Mutating a minibinder against a salmonid PARP catalytic domain-containing protein

The target is a PARP catalytic domain-containing protein from Salmoninae, possibly a single domain of it.

Target sequence: MDNFLDTGEHPEDQRTYVMFHGTSIEAAEMIKKNGFTPSRADISMLGAGVYVTRDIQKACNYPPGVSKSKRRVLKVRVDVGKVKIIDKQDHPMQKTWHTEHGYDTAWVPPGVNMVESNRQENCVYDPTRIKVMEVMKVNKKTM

Starting binder sequence: MSRLERLAKKQGVTKEEAEAYLLAMMAGAEFYPPSRPSPEAKRLRKALIKFYKLYLEELYKEKQ

Predicted starting complex, target first:
């Protein structure tokens, strides 16, 4: 059963959560057709993976510089596996949580000053843990 | 010269930086992480945001 967890609450291991991924129209089409492609480890805050959030407002503001009419929000189901909390910049496991320590998802809590939005974030190493449920438009009343 | 290379050059970013940014946007990753980035990182992020906006605008025109 897919339940929403409050965005500040620690996700439980081995659970499935509904999350959101903000992107462009063009990228949403490619992702729906081909699945997610992980980011590069050397330039990504939490290393290689797909970045998703339970905070729909964060997703609606992504990508930066793209108008709302050209944005999409992917509603996704995520099997989080084993979760590591990364709660500060320069955490010892910030980019090694998967490769050296066997976690499947890294979670940054809201309010820890790691990202500009200060909203929660998840990095999921294996894109096959993520299933697209719906592609949503962004509008004035975005939830 | 590809669209990516042309637009990257106009915004003063490398092809490699532009490619990494496209992948980051598809993955949802923060390209430059902390709340207090260096001046150089701020400049680069601003250039890449502009690059991506123009890149998408050209793709959109092709679909019309």
């Amino acid at each position: 059963m897919d339940n929403f967890l409050d965005t500040g609450e620690h996700p439980e291991d081995q659970r499935t959560y509904v999350m959101f991924h903000g992107t462009s129209i063009e990228a949403a089409e490619m992702i729906k057709k081909n699945g997610f492609t992980p980011s590069r480890a050397d330039i990504s805050m939490l290393g290689a993976g797909v970045y998703v959030t339970r905070d729909i407002q964060k997703a609606c503001n992504y990508p930066p510089g793209v108008s709302k009419s050209k944005r999409r929000v992917l509603k996704v189901r995520v099997d989080v596996g084993k979760v590591k909390i990364i709660d500060k910049q320069d955490h010892p496991m910030q980019k090694t949580w998967h490769t050296e320590h066997g976690y499947d998802t890294a979670w940054v809590p809201p309010g820890v000053n790691m990202v500009e939005s200060n909203r929660q974030e998840n990095c999921v190493y294996d894109p096959t843990r993520i299933k697209v449920m719906e592609v949503m438009k962004v509008n004035k009343k975005t939830m | 010269m590809s669209r990516l290379e042309r637009l990257a050059k106009k915004q003063g970013v490398t092809k490699e930086e532009a490619e990494a940014y496209l992948l980051a946007m598809m993955a949802g990753a923060e390209f430059y992480p902390p709340s207090r980035p260096s001046p150089e990182a701020k400049r680069l992020r601003k250039a890449l945001i502009k690059f991506y906006k123009l890149y998408l605008e050209e793709l959109y025109k092709e679909k019309q």

Nothing here is measured in the laboratory: every structure and every effect on binding is a computed prediction.

The Leu56→His change seems to do nothing for predicted binding. Leu56, in the binder's third helix, lies against target Ser24 and Val66. Histidine keeps the serine contact, leaves the valine and forms a hydrogen bond with target Glu26, so a polar gain may offset a nonpolar loss. The starting design remains the parent, the best design so far and the basis for the next candidate.

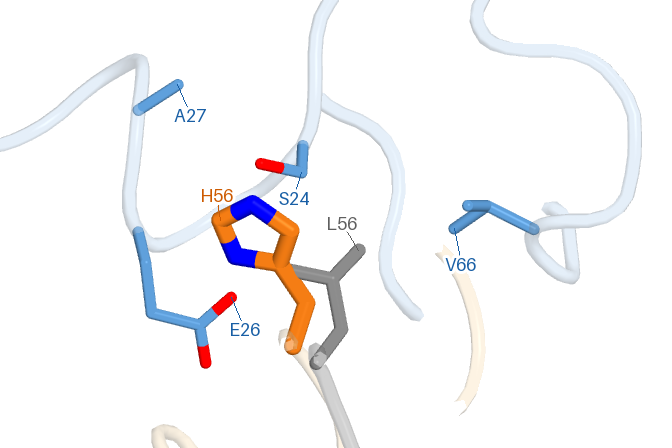
Leu56→His beside target Ser24, Glu26 and Val66, with the old side chain in gray, the new one in orange and target residues in blue. The close-ups each come from a single predicted structure, whose polar contacts are dashed; only those that persist from model to model count as bonds in the text.

The binder bearing Met26→Ile + Ala27→Leu + Glu30→His is predicted to fall far short of the parent. In the parent's second helix, Met26 touches target Ala27 and Met30, while binder Ala27 pairs its backbone with that of target Tyr51. Glu30, in the following loop, meets target Val115. The candidate cannot be placed reliably on the target. Leucine may crowd the backbone pairing, but the mutations cannot be judged separately.

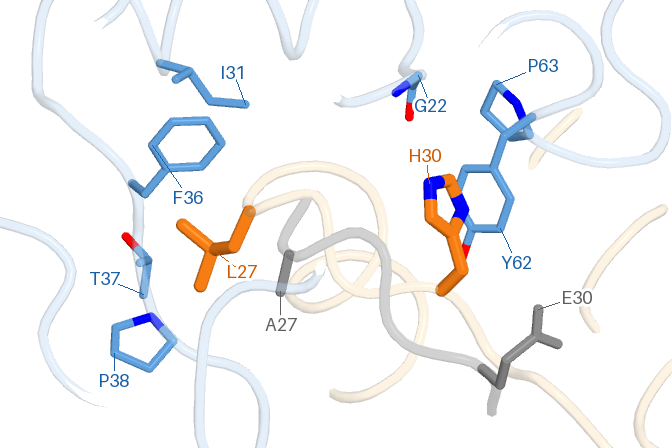
Glu30→His and Ala27→Leu, laid onto the parent's pose, with target Ile31, Phe36, Pro38 and Tyr62.

Binding is next evaluated for Leu23→Trp + Ile49→Met + Leu56→Tyr, which is computed to weaken it. In the parent, Leu23 of the second helix rests on target Ser39 and Arg40, and Ile49 of the third on target Pro64. The candidate's pose is uncertain. Its aromatic rings may be too bulky for the leucine sites, though no contacts are available to confirm this.

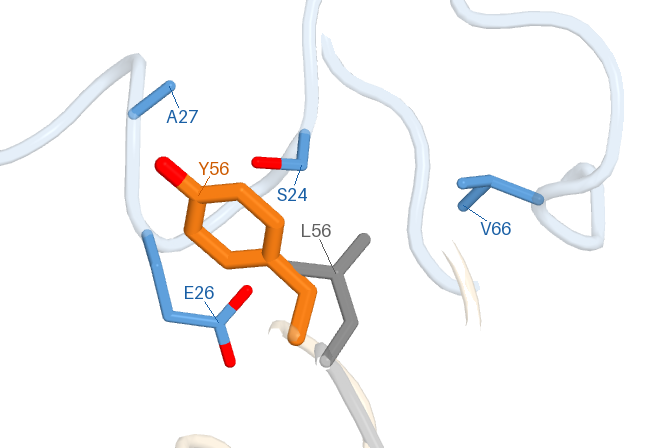
Leu56→Tyr with target Ser24, Glu26, Ala27 and Val66.

Predicted binding strength for the Tyr52→Arg variant seems lower than for the parent. From the third helix, Tyr52 hydrogen-bonds to target Ser24 and lies against Pro63 and Val66. Arginine can donate hydrogen bonds, but its flexible, charged side chain is probably a poor substitute for a ring on this nonpolar patch. No dependable pose emerges.

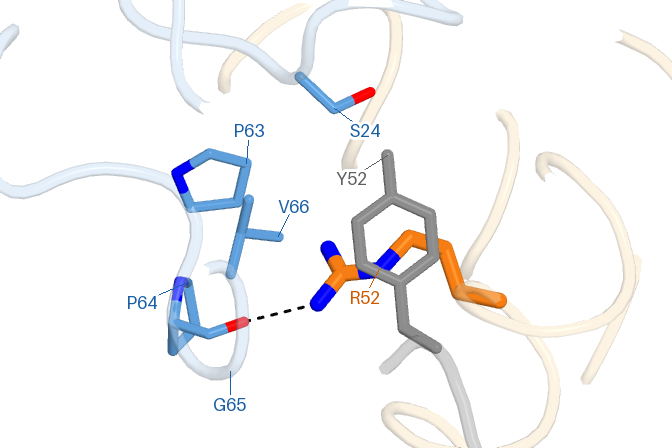
Tyr52→Arg with target Ser24, Pro63, Pro64 and Val66.

As modelled, Gly28→Met + Ser35→Phe + Lys63→Tyr is a large loss for binding. The binder's loop residues Gly28 and Ser35 only graze the target, whereas Lys63, in the third helix, forms a salt bridge with target Glu29. The candidate removes that charge and adds bulk to the loop. Either could explain why it finds no settled position.

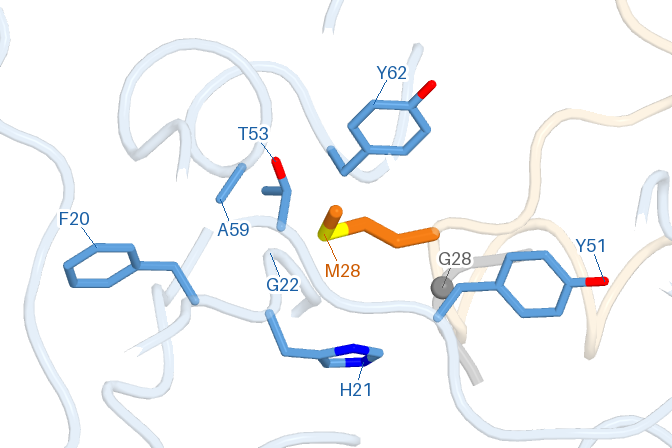
Gly28→Met among target His21, Tyr51 and Tyr62.

The Leu23→Asn + Met26→Tyr + Leu59→Phe change seems to help predicted binding. Asn23 keeps leucine's contacts, and its amide adds hydrogen bonds to the backbone of target Pro38 and Arg40. Tyr26 still covers target Ala27 and Met30, and trades a backbone hydrogen bond to target His21 for a hydrogen bond to target Glu26. In the third helix, where Leu59 hardly reached the target, Phe59 spreads over target Ile25, Glu26 and Glu29. Each is a plausible contributor, and all are carried into the new parent.

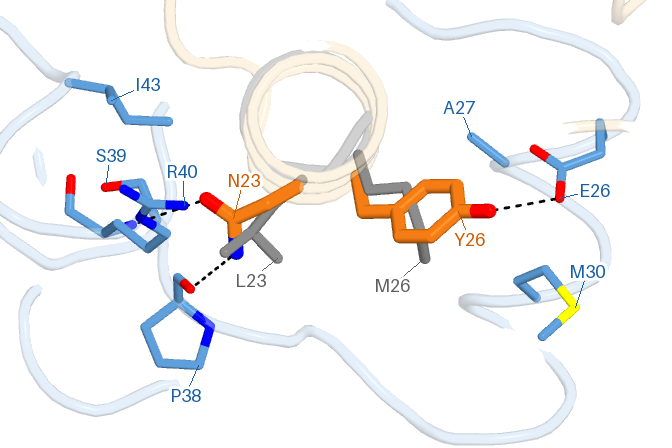
Met26→Tyr and Leu23→Asn with target Glu26, Met30, Pro38, Ser39 and Arg40.

The binder bearing Glu16→Ser is predicted to perform like the parent. Position 16, in the second helix, only skims target Arg40 with either side chain. Glutamate and arginine could attract each other, but they form no salt bridge here, so there is apparently little to lose. The parent keeps Glu16.

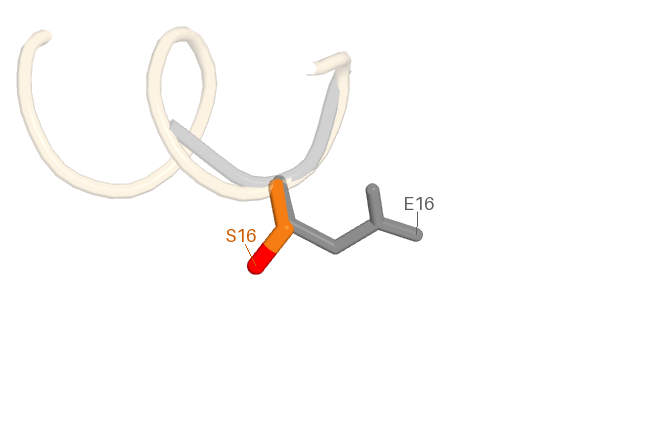
Glu16→Ser, with no target residue near enough to be drawn.

When binding is computed for Ala27→Asn, it drops sharply. Asparagine preserves the backbone pairing with target Tyr51 and the contact with Ser39, and also reaches Pro38. Elsewhere, binder Glu30 comes close to the like charge of target Glu121. The contacts do not readily explain so large a loss, although enclosing an amide without a hydrogen-bond partner may be costly.

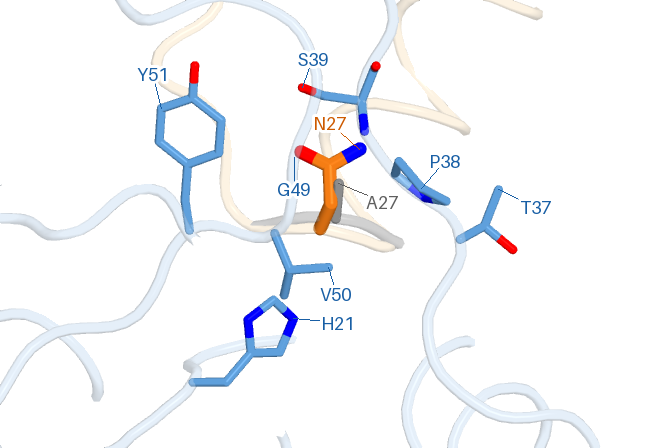
Ala27→Asn with target Pro38, Ser39 and Tyr51.

For the Ala29→Tyr + Ile49→Thr + Lys63→Arg variant, modelled binding seems weaker than for the parent. In the loop, Tyr29 keeps alanine's contacts with target Tyr51 and Tyr62 and extends to Ser39, Ile43 and Ser44. Arg63 maintains the salt bridge to target Glu29, but the smaller Thr49 nearly lets go of target Pro64. That lost packing, or strain from the new ring, may outweigh the added contact.

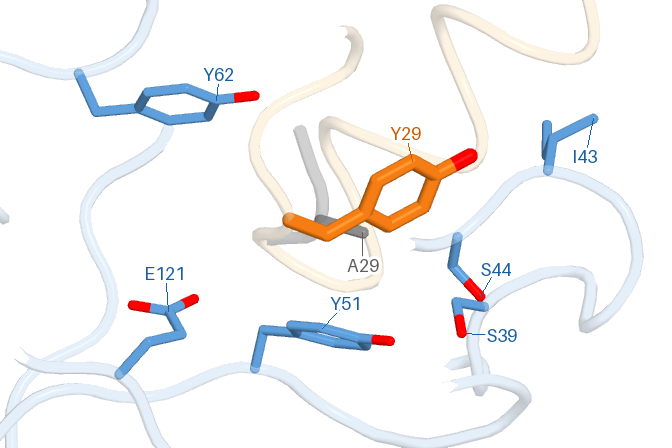
Ala29→Tyr with target Ser39, Ile43, Ser44 and Tyr51.

By the prediction, Gly28→Leu is a heavy loss for binding. The binder's Gly28 sits just within reach of target His21, Tyr51, Tyr62 and Glu121, and with leucine there the complex has no reliable arrangement. Glycine probably matters because it takes so little room, or because it permits a backbone turn that other residues resist. A residue with little contact is not necessarily free to change.

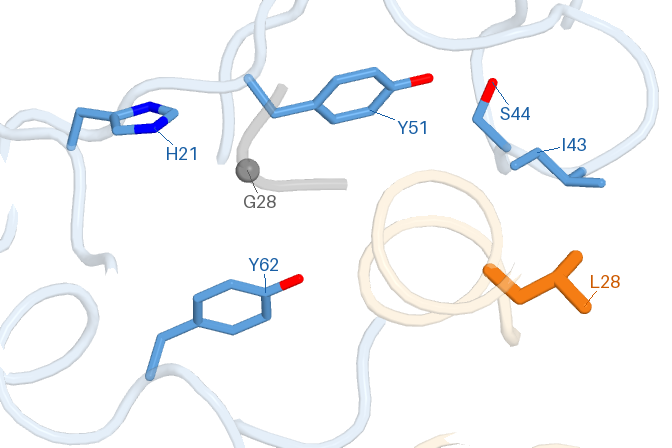
Gly28→Leu, laid onto the parent's pose, with target His21, Tyr51 and Tyr62.

The Gly28→Leu + Ala29→Met + Phe59→Tyr change seems to hurt predicted binding badly. It enlarges neighboring loop residues that face target Tyr51 and Tyr62, and adds a hydroxyl to the ring over target Ile25. Again the pose is unresolved. Gly28→Leu does comparable harm alone, so the result says little about its companions.

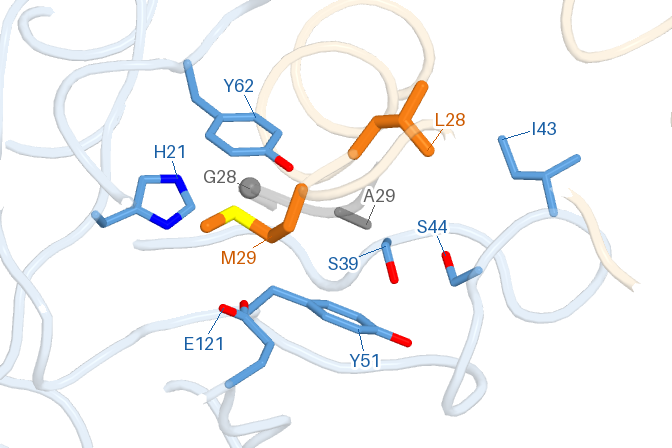
Ala29→Met and Gly28→Leu with target His21, Tyr51, Tyr62 and Glu121.

The binder bearing Tyr52→Glu is expected to perform far below the parent. It gives up the ring that meets target Ser24 and Val66, brings a negative charge near target Glu26, and cannot be positioned with confidence. Since arginine also fares poorly here, loss of the tyrosine is a likelier common cause than the sign of the charge.

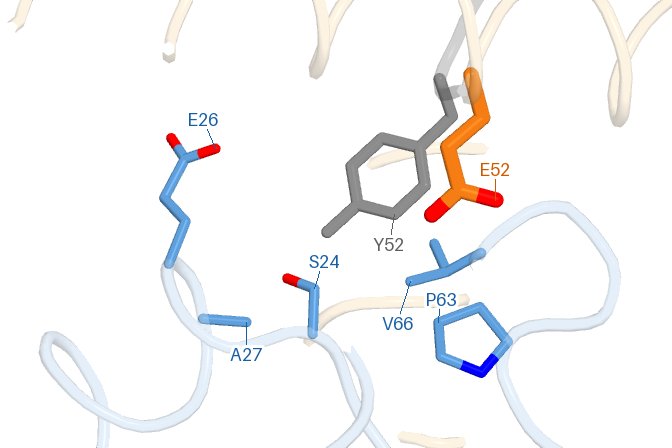
Tyr52→Glu with target Ser24, Glu26, Pro63 and Val66.

Binding is then modelled for Phe59→Tyr, which neither helps nor hurts. The ring stays on target Ile25 and Glu26 but leaves Glu29, while binder Glu30 gains a hydrogen bond to the backbone of target Glu116. Either aromatic side chain appears to serve, and the parent retains phenylalanine.

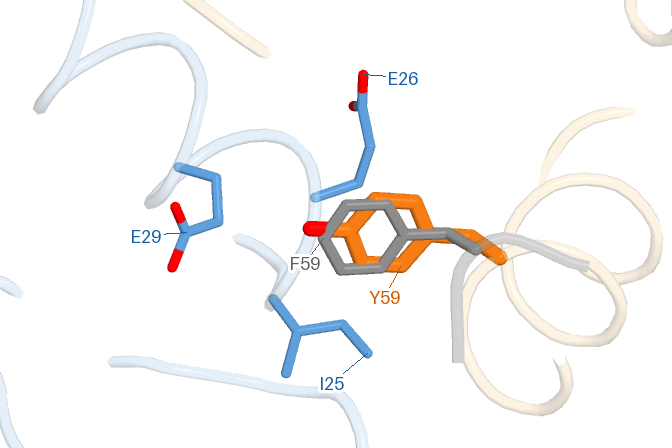
Phe59→Tyr with target Ile25, Glu26 and Glu29.

Computed binding strength for the Ala20→Gly + Tyr21→Trp + Ile49→Thr variant seems lower than for the parent. In the second helix, Gly20 largely loses alanine's contact with target Ile43, and Trp21 is as peripheral as the tyrosine it replaces. Nearby, binder Asn23 loses its hydrogen bonds to the target backbone, perhaps because glycine loosens the helix. Thr49 again withdraws from target Pro64, although its own effect is not isolated.

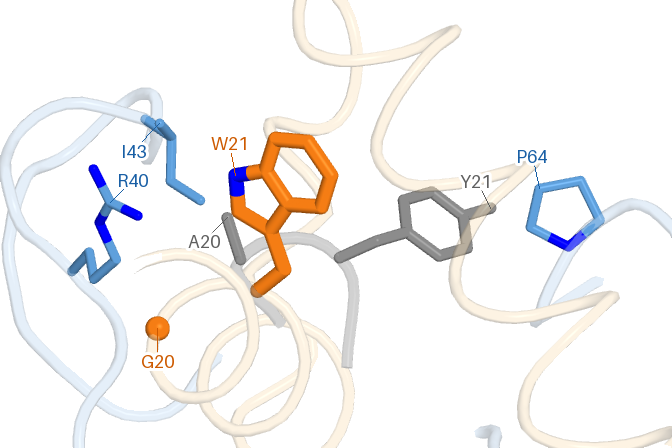
Ala20→Gly and Tyr21→Trp with target Arg40, Ile43 and Pro64.

On the computed evidence, Tyr60→Arg is a large loss for binding. Tyr60, in the third helix, lies against target Ile25 and Lys70. Arginine leaves Ile25 and forms a salt bridge with target Glu26, which in turn loses its contacts with binder Tyr26. The new bridge may thus displace a useful interaction, while also putting a positive charge beside target Lys70.

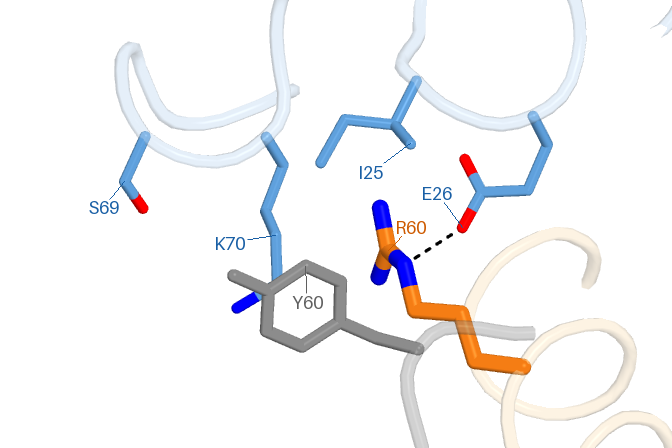
Tyr60→Arg with target Ile25, Glu26 and Lys70.

The Tyr60→Glu change seems to strengthen predicted binding. Glutamate keeps the contacts with target Ile25 and Lys70 and adds a salt bridge to the lysine. Farther away, the backbone of binder Ala24 gains a hydrogen bond to target Tyr62. The opposite results for arginine and glutamate suggest that position 60 responds to the charge of Lys70. This candidate becomes the parent.

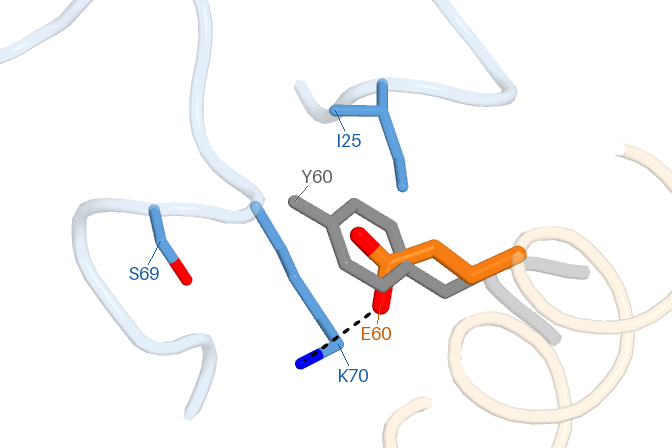
Tyr60→Glu with target Ile25, Ser69 and Lys70.

The binder bearing Leu56→His, now built on this parent, is predicted to underperform it by a wide margin. Leu56 here touches target Lys70 as well as Ser24 and Val66. Histidine hydrogen-bonds to Ser24 but abandons Val66 and Lys70 for target Glu26, against which binder Tyr26 no longer packs. The same mutation is neutral in the starting design, so its cost probably depends on the neighbors acquired since.

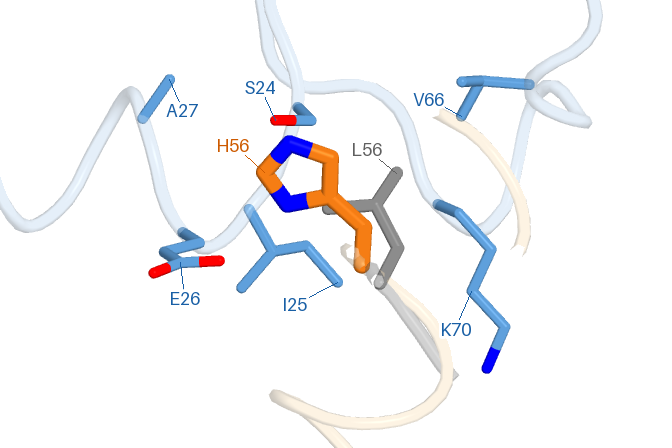
Leu56→His with target Ser24, Glu26, Val66 and Lys70.

Binding is evaluated for Tyr26→Met + Arg45→Lys + Phe59→Leu, which hurts it in the prediction. Met26 reaches target Ile31 but forfeits the hydrogen bond to target Glu26, and Leu59 loses target Ile25 and Glu29. Lys45, in the third helix, preserves arginine's salt bridge with target Glu116. The missing rings are the likelier cause, though their shares cannot be separated.

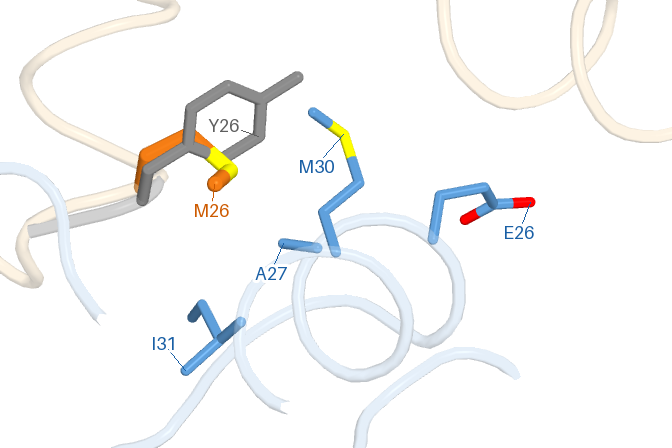
Tyr26→Met with target Glu26, Ala27, Met30 and Ile31.

Predicted binding strength for the Met25→Val + Arg36→Ala + Arg45→Lys variant seems higher than for the parent. In the second helix, Val25 only brushes target Tyr62 and Pro63, on which methionine rested. Loop position 36 has no persistent target contact before or after, and Lys45 keeps the bridge to target Glu116. These contacts do not explain the gain. It may reflect a small shift of the binder, whose Tyr52 leaves target Pro63 and hydrogen-bonds to target Glu26 while Leu56 reaches target Ile25. All three mutations are kept.

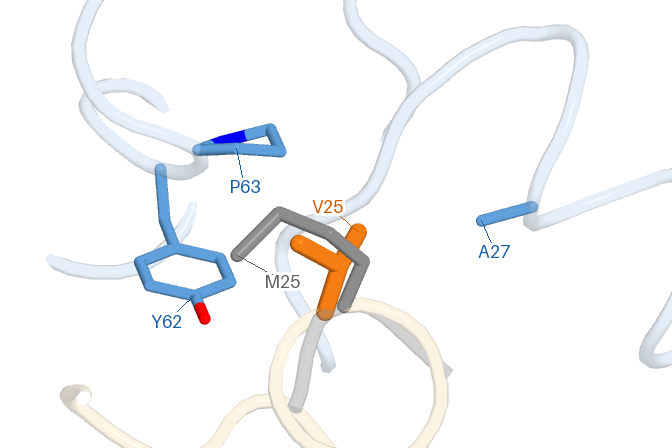
Met25→Val with target Ala27, Tyr62 and Pro63.

This last candidate is the best overall, with a confidently modelled interface and far better predicted binding than the starting design. It carries Leu23→Asn + Met25→Val + Met26→Tyr + Arg36→Ala + Arg45→Lys + Leu59→Phe + Tyr60→Glu.

Final binder sequence: MSRLERLAKKQGVTKEEAEAYLNAVYAGAEFYPPSAPSPEAKRLKKALIKFYKLYLEEFEKEKQ

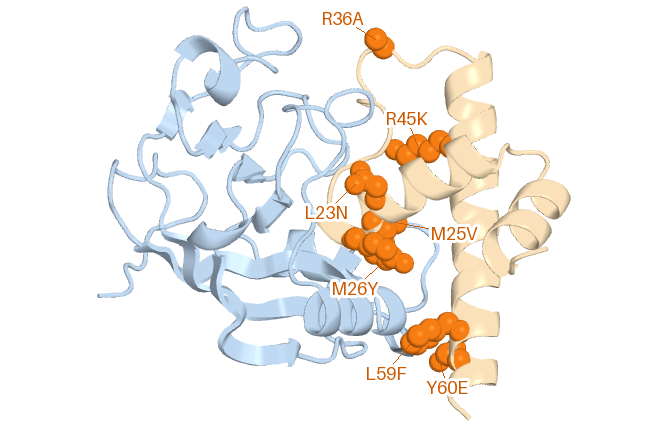
The final complex, with the target in pale blue, the binder in pale orange and side chains that differ from the start as orange spheres.

The predictions favor a binder that approaches target Tyr51 and Tyr62 with small residues. Binder Ala27 and Ala29 make backbone hydrogen bonds there, and single mutations argue strongly for keeping Ala27 and Gly28. Just before this segment, the favored designs use Asn23 to bond with the backbone of target Pro38 and Arg40, and Tyr26 to cover target Met30 and bond with Glu26, although neither is tested alone.

Along the third helix, the predictions favor tyrosine at 52 and leucine at 56 against target Val66, an aromatic ring at 59 over target Ile25, and probably isoleucine at 49 on target Pro64. Complementary charges complete the interface. Binder Glu60 opposite target Lys70 has the most direct support, while positive residues at 45 and 63 pair with target Glu116 and Glu29. The changes to avoid are added bulk at binder positions 27 and 28, a charge in place of Tyr52, a positive residue at 60, and histidine at 56 once the surrounding contacts are in place.